# Mutating a nanobody against UDP-glucose 6-dehydrogenase

The target, from bacterial UDP-glucose 6-dehydrogenase: MNDFQAARFVRNMVSAMFNTVAGKKIAVFGFAFKADTGDTRESPAIAVCNRLLEERAKLAIHDPQALRNAELELAAAPAGAVEFCDCPYEAAAGAHAIALMTDWQSFQGLDFERIFASMEKPAFLFDGRNIFDHEKLFEIGFNVYPIGKSARTHFQH

The starting nanobody: EVQLQESGGGLVQAGGSLRLSCAASGSTISGKRMGWYRQAPGKQREVVAVIRPDGSTSYVDSVKGRFTISRDNAKNTVYLQMNSLKPEDTAVYYCNVLSLGFGEEPEWGKGTLVTVSS

Folding the sequences together gives this model.
């Protein structure tokens, strides 16, 4: 994802989340360039996270293999703006949104009812890789924003 | 509130070694991700090494194999052993935590100047 695409993704998040992410916790699921590697070189997550930090979001980063490289990539961020979480449930707890950046297969098996219950409402899920069952997530209560597809939300108008 | 004081810098010839210390007070660092950073004149502050609560470490490529980060939890202190120093390593060196609870911002220390002469 180049800078233009990362900017578009973040603008869509800000718009969807009532025109601000400032002070809101966002769980970032995935930081690696692709699944099954710890490599973060050219990862879309870097550009997205830096832009969310410019918007004054608070980020909780989780990746099954790339967390150590995420720490190096985001080390310039203020210590009060970023958490590095070994557990995806910890990353999601109290978050207003989940941003999926890497298509790890293990993310598909998460207990999204538990995750939803722990999140601030309205809860948002931005599927940047379109790997989830969006109908099921909507039925749980998420406002679901699949990249390049129509959103499914519980809002009217 | 964690407070950090760096020491051990100085003037050293290329190829030499220095050991930097970062004494923490006001809070324990044993459960925290700690980093050494450096800022060369006219450049942004950048991380060079990280140590985690489980003792694992990471380094940027430019210092890997030459620098070693370590921690002594009993002394609440983080170290940076710098070997095979190059003129490019000249900078003010700082330590800090990589993350705290949201909304918490530790103050940077004064740092310690390392000057590597050719």
């Amino acid at each position: 994802m180049n800078d233009f695409q990362a900017a578009r993704f973040v603008r869509n998040m800000v718009s969807a989340m009532f025109n601000t992410v400032a002070g809101k916790k966002i769980a970032v699921f995935g930081f690696a360039f692709k699944a099954d590697t710890g490599d973060t070189r050219e990862s879309p997550a870097i550009a997205v996270c830096n832009r969310l930090l410019e918007e004054r979001a608070k980020l909780a980063i989780h990746d099954p293999q790339a967390l150590r490289n995420a720490e190096l990539e985001l080390a310039a961020a203020p210590a009060g703006a970023v958490e590095f979480c070994d557990c995806p449930y910890e990353a999601a707890a109290g978050a207003h949104a989940i941003a999926l950046m890497t298509d790890w297969q293990s993310f598909q098996g998460l207990d999204f009812e538990r995750i939803f219950a722990s999140m601030e409402k309205p809860a948002f899920l931005f599927d940047g890789r379109n790997i989830f069952d969006h109908e099921k997530l909507f039925e749980i209560g998420f406002n679901v924003y699949p990249i390049g597809k129509s959103a499914r939300t519980h809002f009217q108008h | 509130e964690v407070q950090l004081q760096e020491s051990g810098g100085g003037l050293v010839q290329a190829g030499g070694s220095l050991r930097l210390s970062c004494a923490a007070s006001g809070s324990t660092i044993s459960g925290k991700r700690m980093g050494w950073y450096r800022q060369a004149p006219g450049k942004q502050r950048e991380v060079v090494a990280v140590i985690r609560p489980d003792g694992s470490t990471s380094y940027v490529d430019s210092v890997k194999g030459r620098f070693t980060i370590s921690r002594d939890n009993a002394k609440n202190t983080v170290y940076l052993q710098m070997n095979s120093l190059k003129p490019e390593d000249t900078a003010v060196y700082y330590c800090n935590v990589l993350s705290l609870g949201f909304g918490e911002e530790p103050e940077w220390g004064k740092g310690t100047l390392v000057t590597v002469s050719s």

The target's site includes a helix bearing Arg68, Glu71 and Leu72, a stretch from Ala75 to Ala81, and strands carrying Lys25, Lys58, Leu59 and Val82 to Phe84. The nanobody's CDR1 and CDR2 meet the helix, while CDR3 lies along Ala79 and Gly80 and reaches the strands.

Every structure and binding effect here is computed, not measured. Numbering is sequential along each chain, without an antibody scheme. All mutations are in the binder, and each candidate is compared with the baseline, the best design so far, beginning with the starting nanobody.

## Threonine in place of Ser58

Is threonine at position 58 affinity-enhancing, affinity-reducing or affinity-neutral?

Prediction: Strongly affinity-reducing. Ser58, in CDR2, rests against the target's Leu72. Threonine keeps the hydroxyl and adds only a methyl group, yet the candidate has no reliable placement on the target. The contacts do not explain so large an effect.

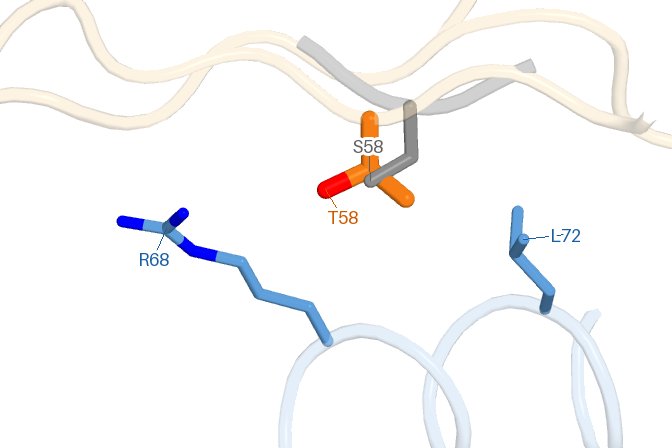
Threonine in place of Ser58 near Arg68 and Leu72, with the old side chain gray, the new one orange and the target's residues blue. These views use one predicted model apiece and draw its polar contacts as dashes; only those that persist from model to model count as bonds in the text.

## Proline in place of Val50

True or false: proline here would cost the binder some of its binding.

Prediction: True, much binding is lost. Val50, in CDR2, only grazes the target's Glu71 and Leu72, but with proline no dependable complex emerges. Proline restricts the backbone and lacks an amide hydrogen, so it may distort this part of the nanobody.

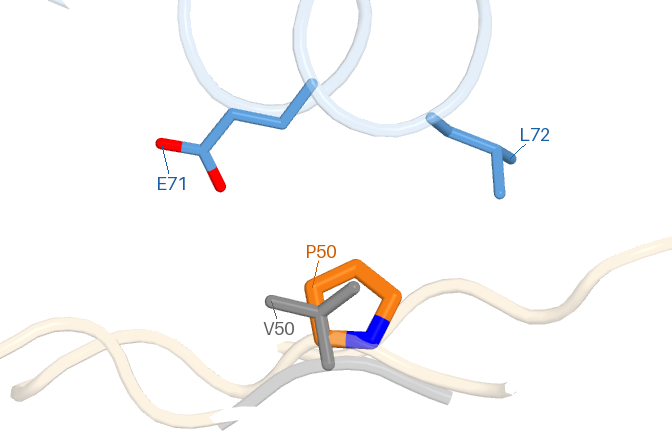
Proline in place of Val50, beside the target's Glu71 and Leu72.

## Glycine in place of Ser58, methionine in place of Gly101

In what direction, if any, would this pair move binding?

Prediction: Sharply downward, with the binding mode left uncertain. Glycine removes the side chain that meets the target's Leu72, while methionine adds bulk where CDR3 brushes the target's Gly80. Either could be responsible.

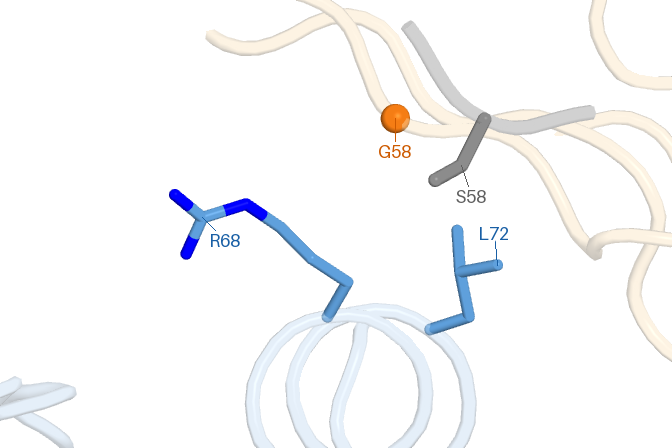
Glycine in place of Ser58, near the target's Arg68 and Leu72.

## Leucine in place of Ser58, valine in place of Gly103

Would these mutations enhance affinity, reduce it or leave it alone?

Prediction: They reduce it greatly, and no convincing pose remains. Leucine might seem a natural partner for the target's Leu72, but it needs more room than serine. Gly103, in CDR3, shares a backbone hydrogen bond with the target's Gly80, a geometry that branched valine may resist. The two effects cannot be separated.

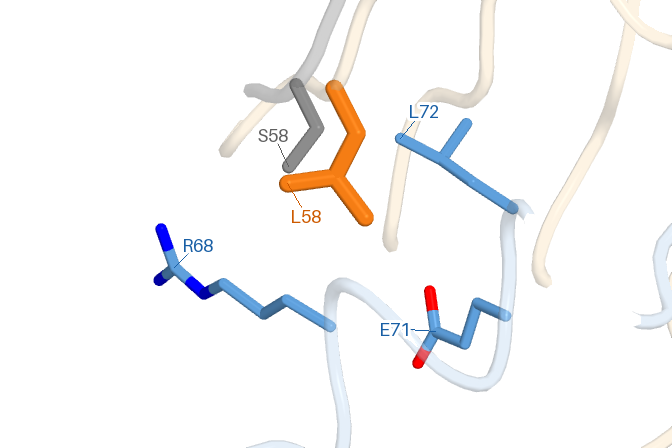
Leucine in place of Ser58, near the target's Arg68, Glu71 and Leu72.

## Asparagine in place of Leu98, methionine in place of Phe102

True or false: these CDR3 mutations would weaken binding.

Prediction: True, and severely. Leu98 lies against the target's Glu71, and Phe102 nestles among its Lys25, Lys58, Leu59 and Ala81 to Glu83. The candidate cannot be positioned with confidence, perhaps because asparagine is too polar, methionine lacks the ring's broad face, or both.

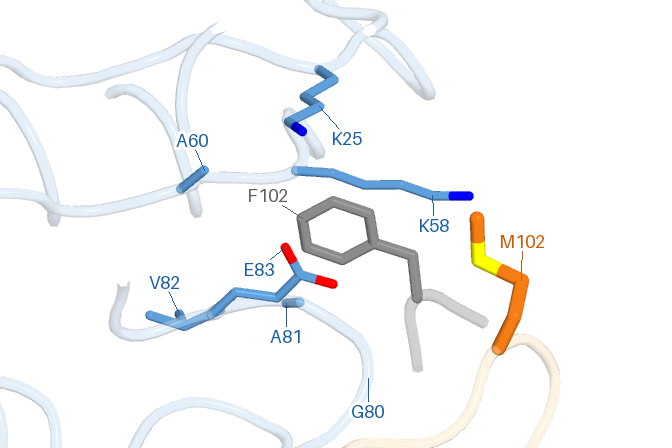
Methionine in place of Phe102, laid onto the earlier pose near the target's Lys25, Lys58 and Gly80 to Glu83.

## Threonine in place of Asp54

Which way, if at all, would threonine here move binding?

Prediction: Steeply downward, leaving no trustworthy pose. Asp54, in CDR2, has only slight contact with the target's Arg68. Opposite charges attract across a gap, however, and neutral threonine may forfeit that attraction.

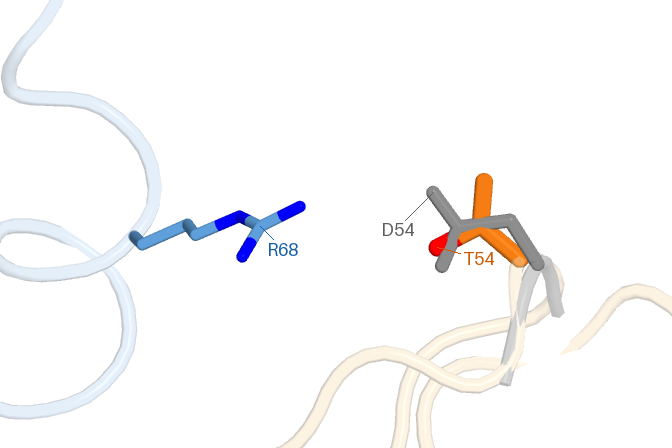
Threonine in place of Asp54, laid onto the earlier pose beside the target's Arg68.

## Asparagine in place of Asp54

Categorise asparagine at this position: affinity-enhancing, affinity-reducing or affinity-neutral.

Prediction: Heavily affinity-reducing, again without a settled pose. Asparagine keeps nearly the shape of aspartate but drops its charge. Together with threonine, this suggests that the negative charge matters, possibly by easing the approach of the binder's Arg52 to the target's like-charged Arg68.

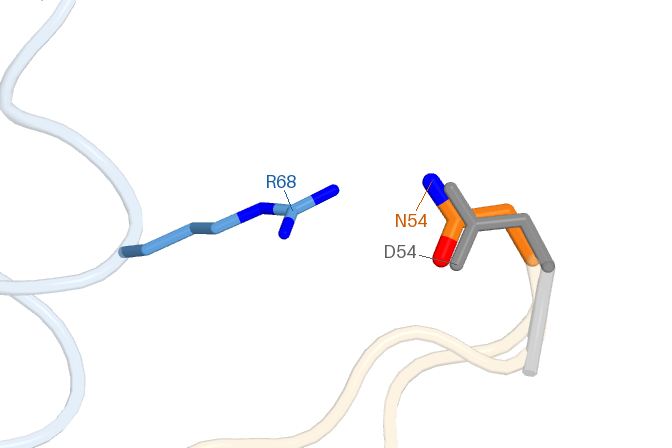
Asparagine in place of Asp54, laid onto the earlier pose beside the target's Arg68.

## Glycine in place of Ser99

True or false: glycine here would cost the binder some of its binding.

Prediction: False; it gains binding. Ser99, in CDR3, leans on the target's Phe84, whereas glycine only skims Ala79 and Val82 to Phe84. The gains appear next door: the binder's Leu100 settles against the target's Ala79 and forms a backbone hydrogen bond with Val82, while the binder's Gly101 forms one with Ala79.

In exchange, the binder's Phe102 gives up its packing with Val82 and Glu83, and its Glu104 loses a backbone hydrogen bond to Gly80. Glycine's flexibility probably lets the loop align better with the target's main chain. Gly99 joins the baseline.

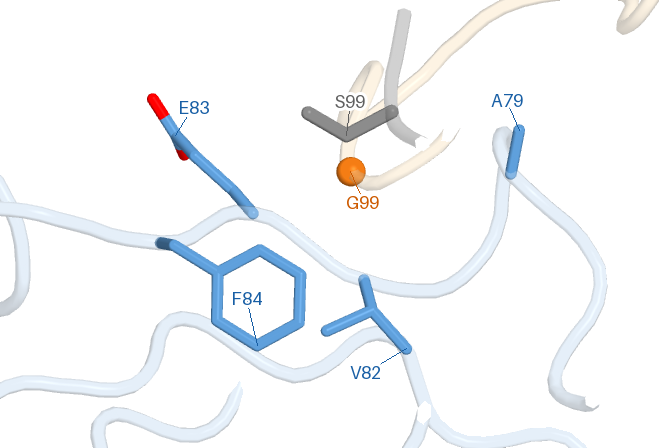
Glycine in place of Ser99, near the target's Ala79, Val82, Glu83 and Phe84.

## Serine in place of Arg52, leucine in place of Val97

Would this pair move binding up, down or nowhere?

Prediction: Far down, with no credible complex. Arg52, in CDR2, lies against the target's Arg68 and forms a salt bridge with Glu71, which short, neutral serine cannot reproduce. Leucine also enlarges CDR3's Val97, which grazes the target's Ala79, so either mutation may contribute.

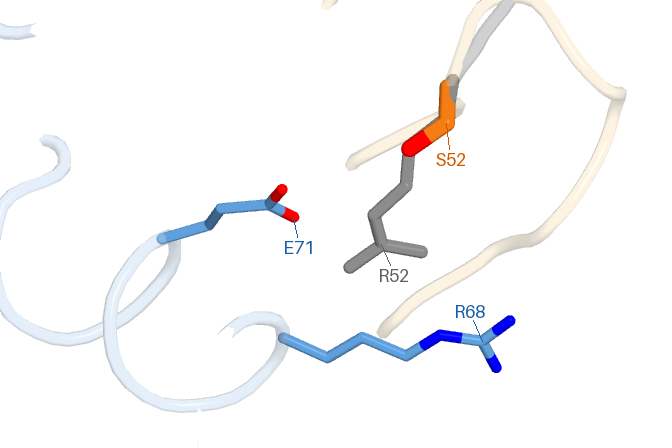
Serine in place of Arg52, laid onto the earlier pose near the target's Arg68 and Glu71.

## Threonine in place of Ser58, with Gly99 present

On this baseline, is threonine affinity-enhancing, affinity-reducing or affinity-neutral?

Prediction: Roughly affinity-neutral. Threonine meets the target's Leu72 as serine does, and the binder's Val60 now contacts Leu72 too. The same mutation is very costly in the starting design, so its effect appears to depend on context; perhaps the rearranged CDR3 makes the complex more forgiving. The baseline keeps Ser58.

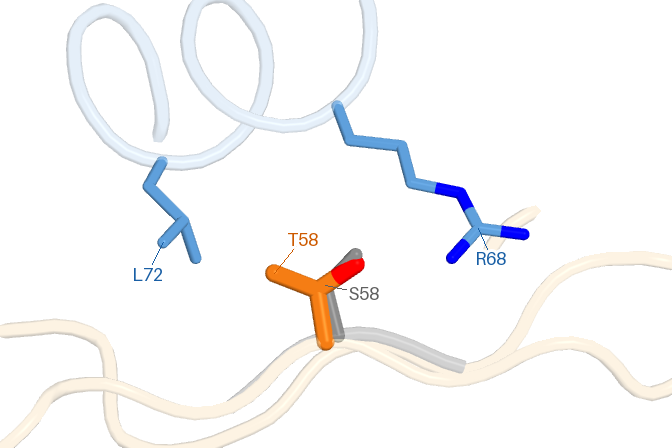
Threonine in place of Ser58, near the target's Arg68 and Leu72.

## Glutamate in place of Leu98, asparagine in place of Gly99

True or false: binding would suffer from these mutations.

Prediction: True, the loss is large and the pose becomes doubtful. Leu98 sits against the target's Glu71 and Ala75, so glutamate would bring like charges together. Asparagine restores a side chain beside the target's Phe84 and may undo the loop's new fit. Neither is tested alone.

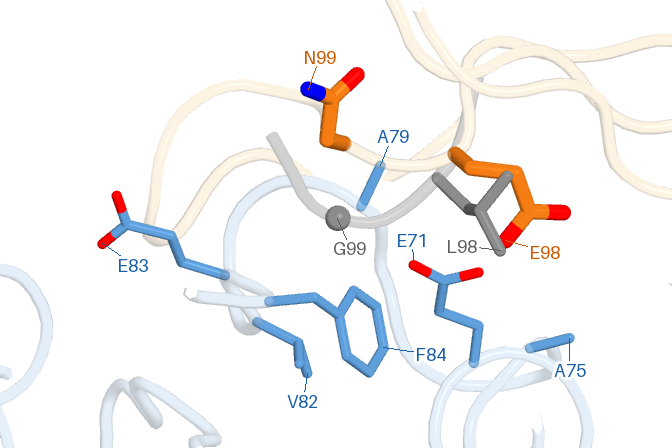
Glutamate in place of Leu98 and asparagine in place of Gly99, laid onto the earlier pose near the target's Glu71, Ala75, Ala79 and Val82 to Phe84.

## Glycine in place of Thr57, threonine in place of Ser58

In what direction, if any, would these CDR2 mutations move binding?

Prediction: Upward. Thr57 has no lasting target contact, while glycine lightly touches the target's Arg68. Thr58 now rests against both Arg68 and Leu72, and the binder's Val50 closes in on Leu72, although its Arg33 loses a hydrogen bond to the backbone of the target's Phe84.

Since Thr58 alone changes little on this baseline, Gly57 seems to make the difference, perhaps by letting CDR2 settle against the helix. Whether it would help without Thr58 is untested. Both join Gly99 in the baseline.

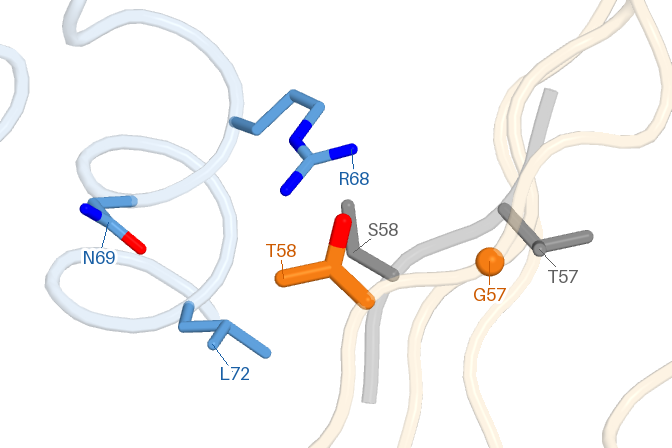
Glycine in place of Thr57 and threonine in place of Ser58, near the target's Arg68, Asn69 and Leu72.

## Lysine in place of Arg52

Does lysine here enhance affinity, reduce it or make no difference?

Prediction: It reduces affinity greatly. In this baseline, Arg52 lies against the target's Arg68 and forms salt bridges with both Glu71 and Asp86. Lysine keeps the charge, yet the candidate finds no reliable position. Arginine's longer reach and broad guanidinium group are probably needed to engage both acids.

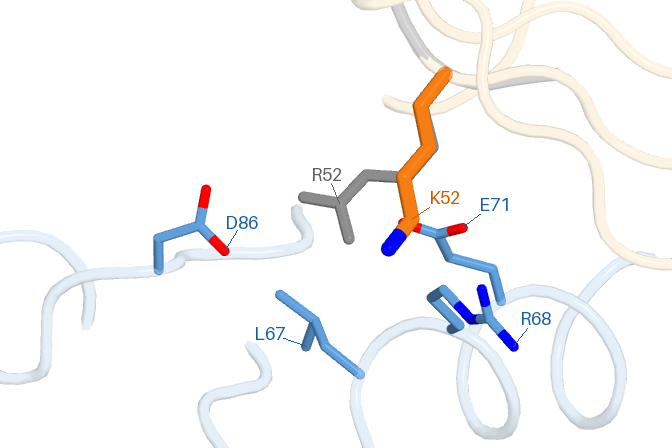
Lysine in place of Arg52, laid onto the earlier pose near the target's Leu67, Arg68, Glu71 and Asp86.

## Serine in place of Phe102

True or false: serine here would sacrifice some binding.

Prediction: True, a great deal, and no clear binding mode survives. Phe102 rests against the target's Lys25, Lys58 and Leu59. Lysines have long hydrocarbon stems, so this patch can suit an aromatic ring despite its charge. Serine is presumably too small and polar to cover it.

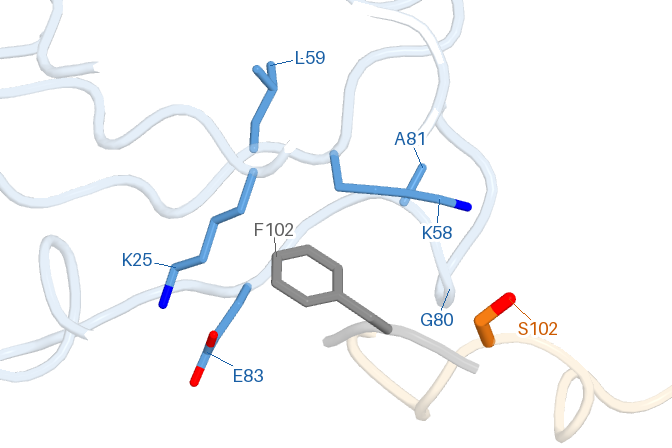
Serine in place of Phe102, laid onto the earlier pose near the target's Lys25, Lys58, Leu59 and Glu83.

## Methionine in place of Val97

Where, if anywhere, would methionine here take binding?

Prediction: A long way down, with the pose unresolved. Val97 makes only glancing contact with the target's Ala79, which explains little. A longer side chain may disturb the base of CDR3, an idea also consistent with the earlier candidate carrying Leu97.

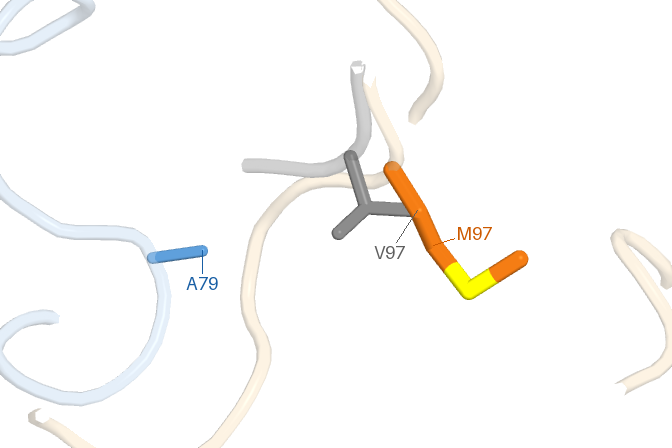
Methionine in place of Val97, laid onto the earlier pose beside the target's Ala79.

## Valine in place of Leu100

Is valine at position 100 affinity-enhancing, affinity-reducing or affinity-neutral?

Prediction: Strongly affinity-reducing. Leu100 presses against the target's Ala79 and makes backbone hydrogen bonds with Ala79 and Val82. Valine merely brushes those residues, and the hydrogen bonds disappear, although the binder's Arg33 regains its bond to the target's Phe84 backbone. Shorter and branched nearer the main chain, valine probably spoils the alignment of the two backbones.

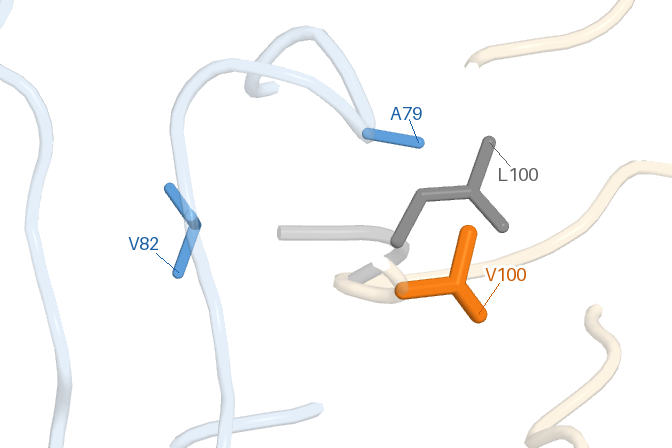
Valine in place of Leu100, near the target's Ala79 and Val82.

## Phenylalanine in place of Arg52, glutamine in place of Gly101

True or false: this pair would cost the binder some of its hold.

Prediction: True, much of it, leaving the placement uncertain. Phenylalanine cannot form salt bridges with the target's Glu71 and Asp86. Glutamine may also strain the loop at Gly101, whose backbone in this baseline hydrogen-bonds with the target's Val82. Their shares of the loss are unknown.

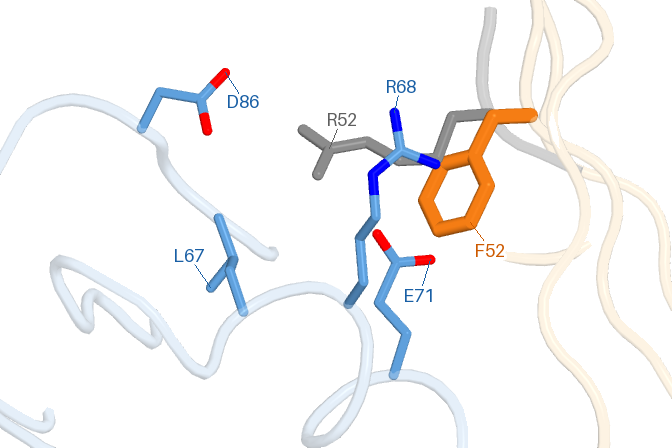
Phenylalanine in place of Arg52, near the target's Leu67, Arg68, Glu71 and Asp86.

## Leucine in place of Arg52

In what direction, if any, would leucine alone move binding?

Prediction: Sharply downward, without a dependable pose. Leucine offers nonpolar surface but no partner for the target's Glu71 and Asp86. Taken with lysine, this suggests that neither hydrophobic bulk nor charge alone replaces arginine.

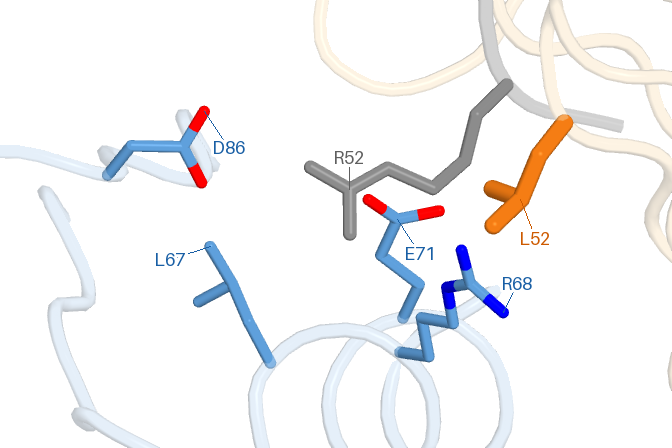
Leucine in place of Arg52, near the target's Leu67, Arg68, Glu71 and Asp86.

## What this target wants from a binder

The best design carries glycine in place of Thr57, threonine in place of Ser58 and glycine in place of Ser99. It is predicted to bind far better than the starting nanobody, with a confidently modelled interface.

Its sequence: EVQLQESGGGLVQAGGSLRLSCAASGSTISGKRMGWYRQAPGKQREVVAVIRPDGSGTYVDSVKGRFTISRDNAKNTVYLQMNSLKPEDTAVYYCNVLGLGFGEEPEWGKGTLVTVSS

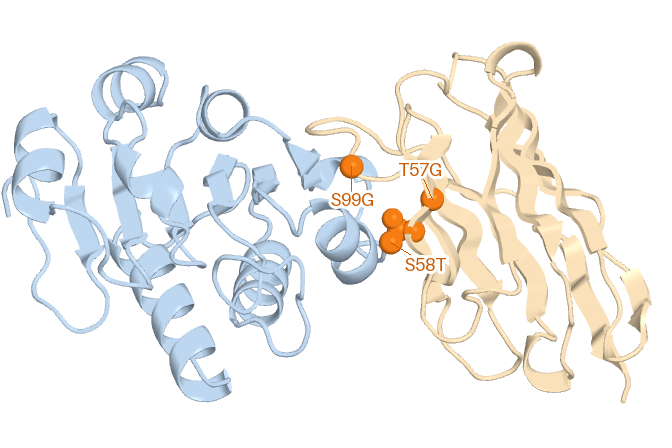
The final complex, with the target pale blue, the binder pale orange and the side chains that differ from the start as orange spheres.

Along the target's helix, the predictions favor arginine at binder position 52, bridging Glu71 and Asp86, and aspartate at 54, near Arg68. They also favor Gly57 with Thr58, which joins the binder's Val47 and Val50 around the target's Leu72. The binder's Arg33 pairs with Glu71 and its Tyr37 hydrogen-bonds to the Ala75 backbone, though neither is tested by mutation.

In CDR3, the predictions favor compact Val97, nonpolar Leu98 and flexible Gly99, followed by Leu100 and Gly101, which pair with the target's backbone at Ala79 and Val82. Position 102 appears to need a large side chain such as phenylalanine against the target's Lys25, Lys58 and Leu59.

The predictions argue against replacing the binder's Arg52, neutralising Asp54, putting proline at 50, lengthening Val97, or shrinking Leu100 or Phe102. Polar residues at 98 and side chains at 101 or 103 also look risky, but those appear only in paired mutations.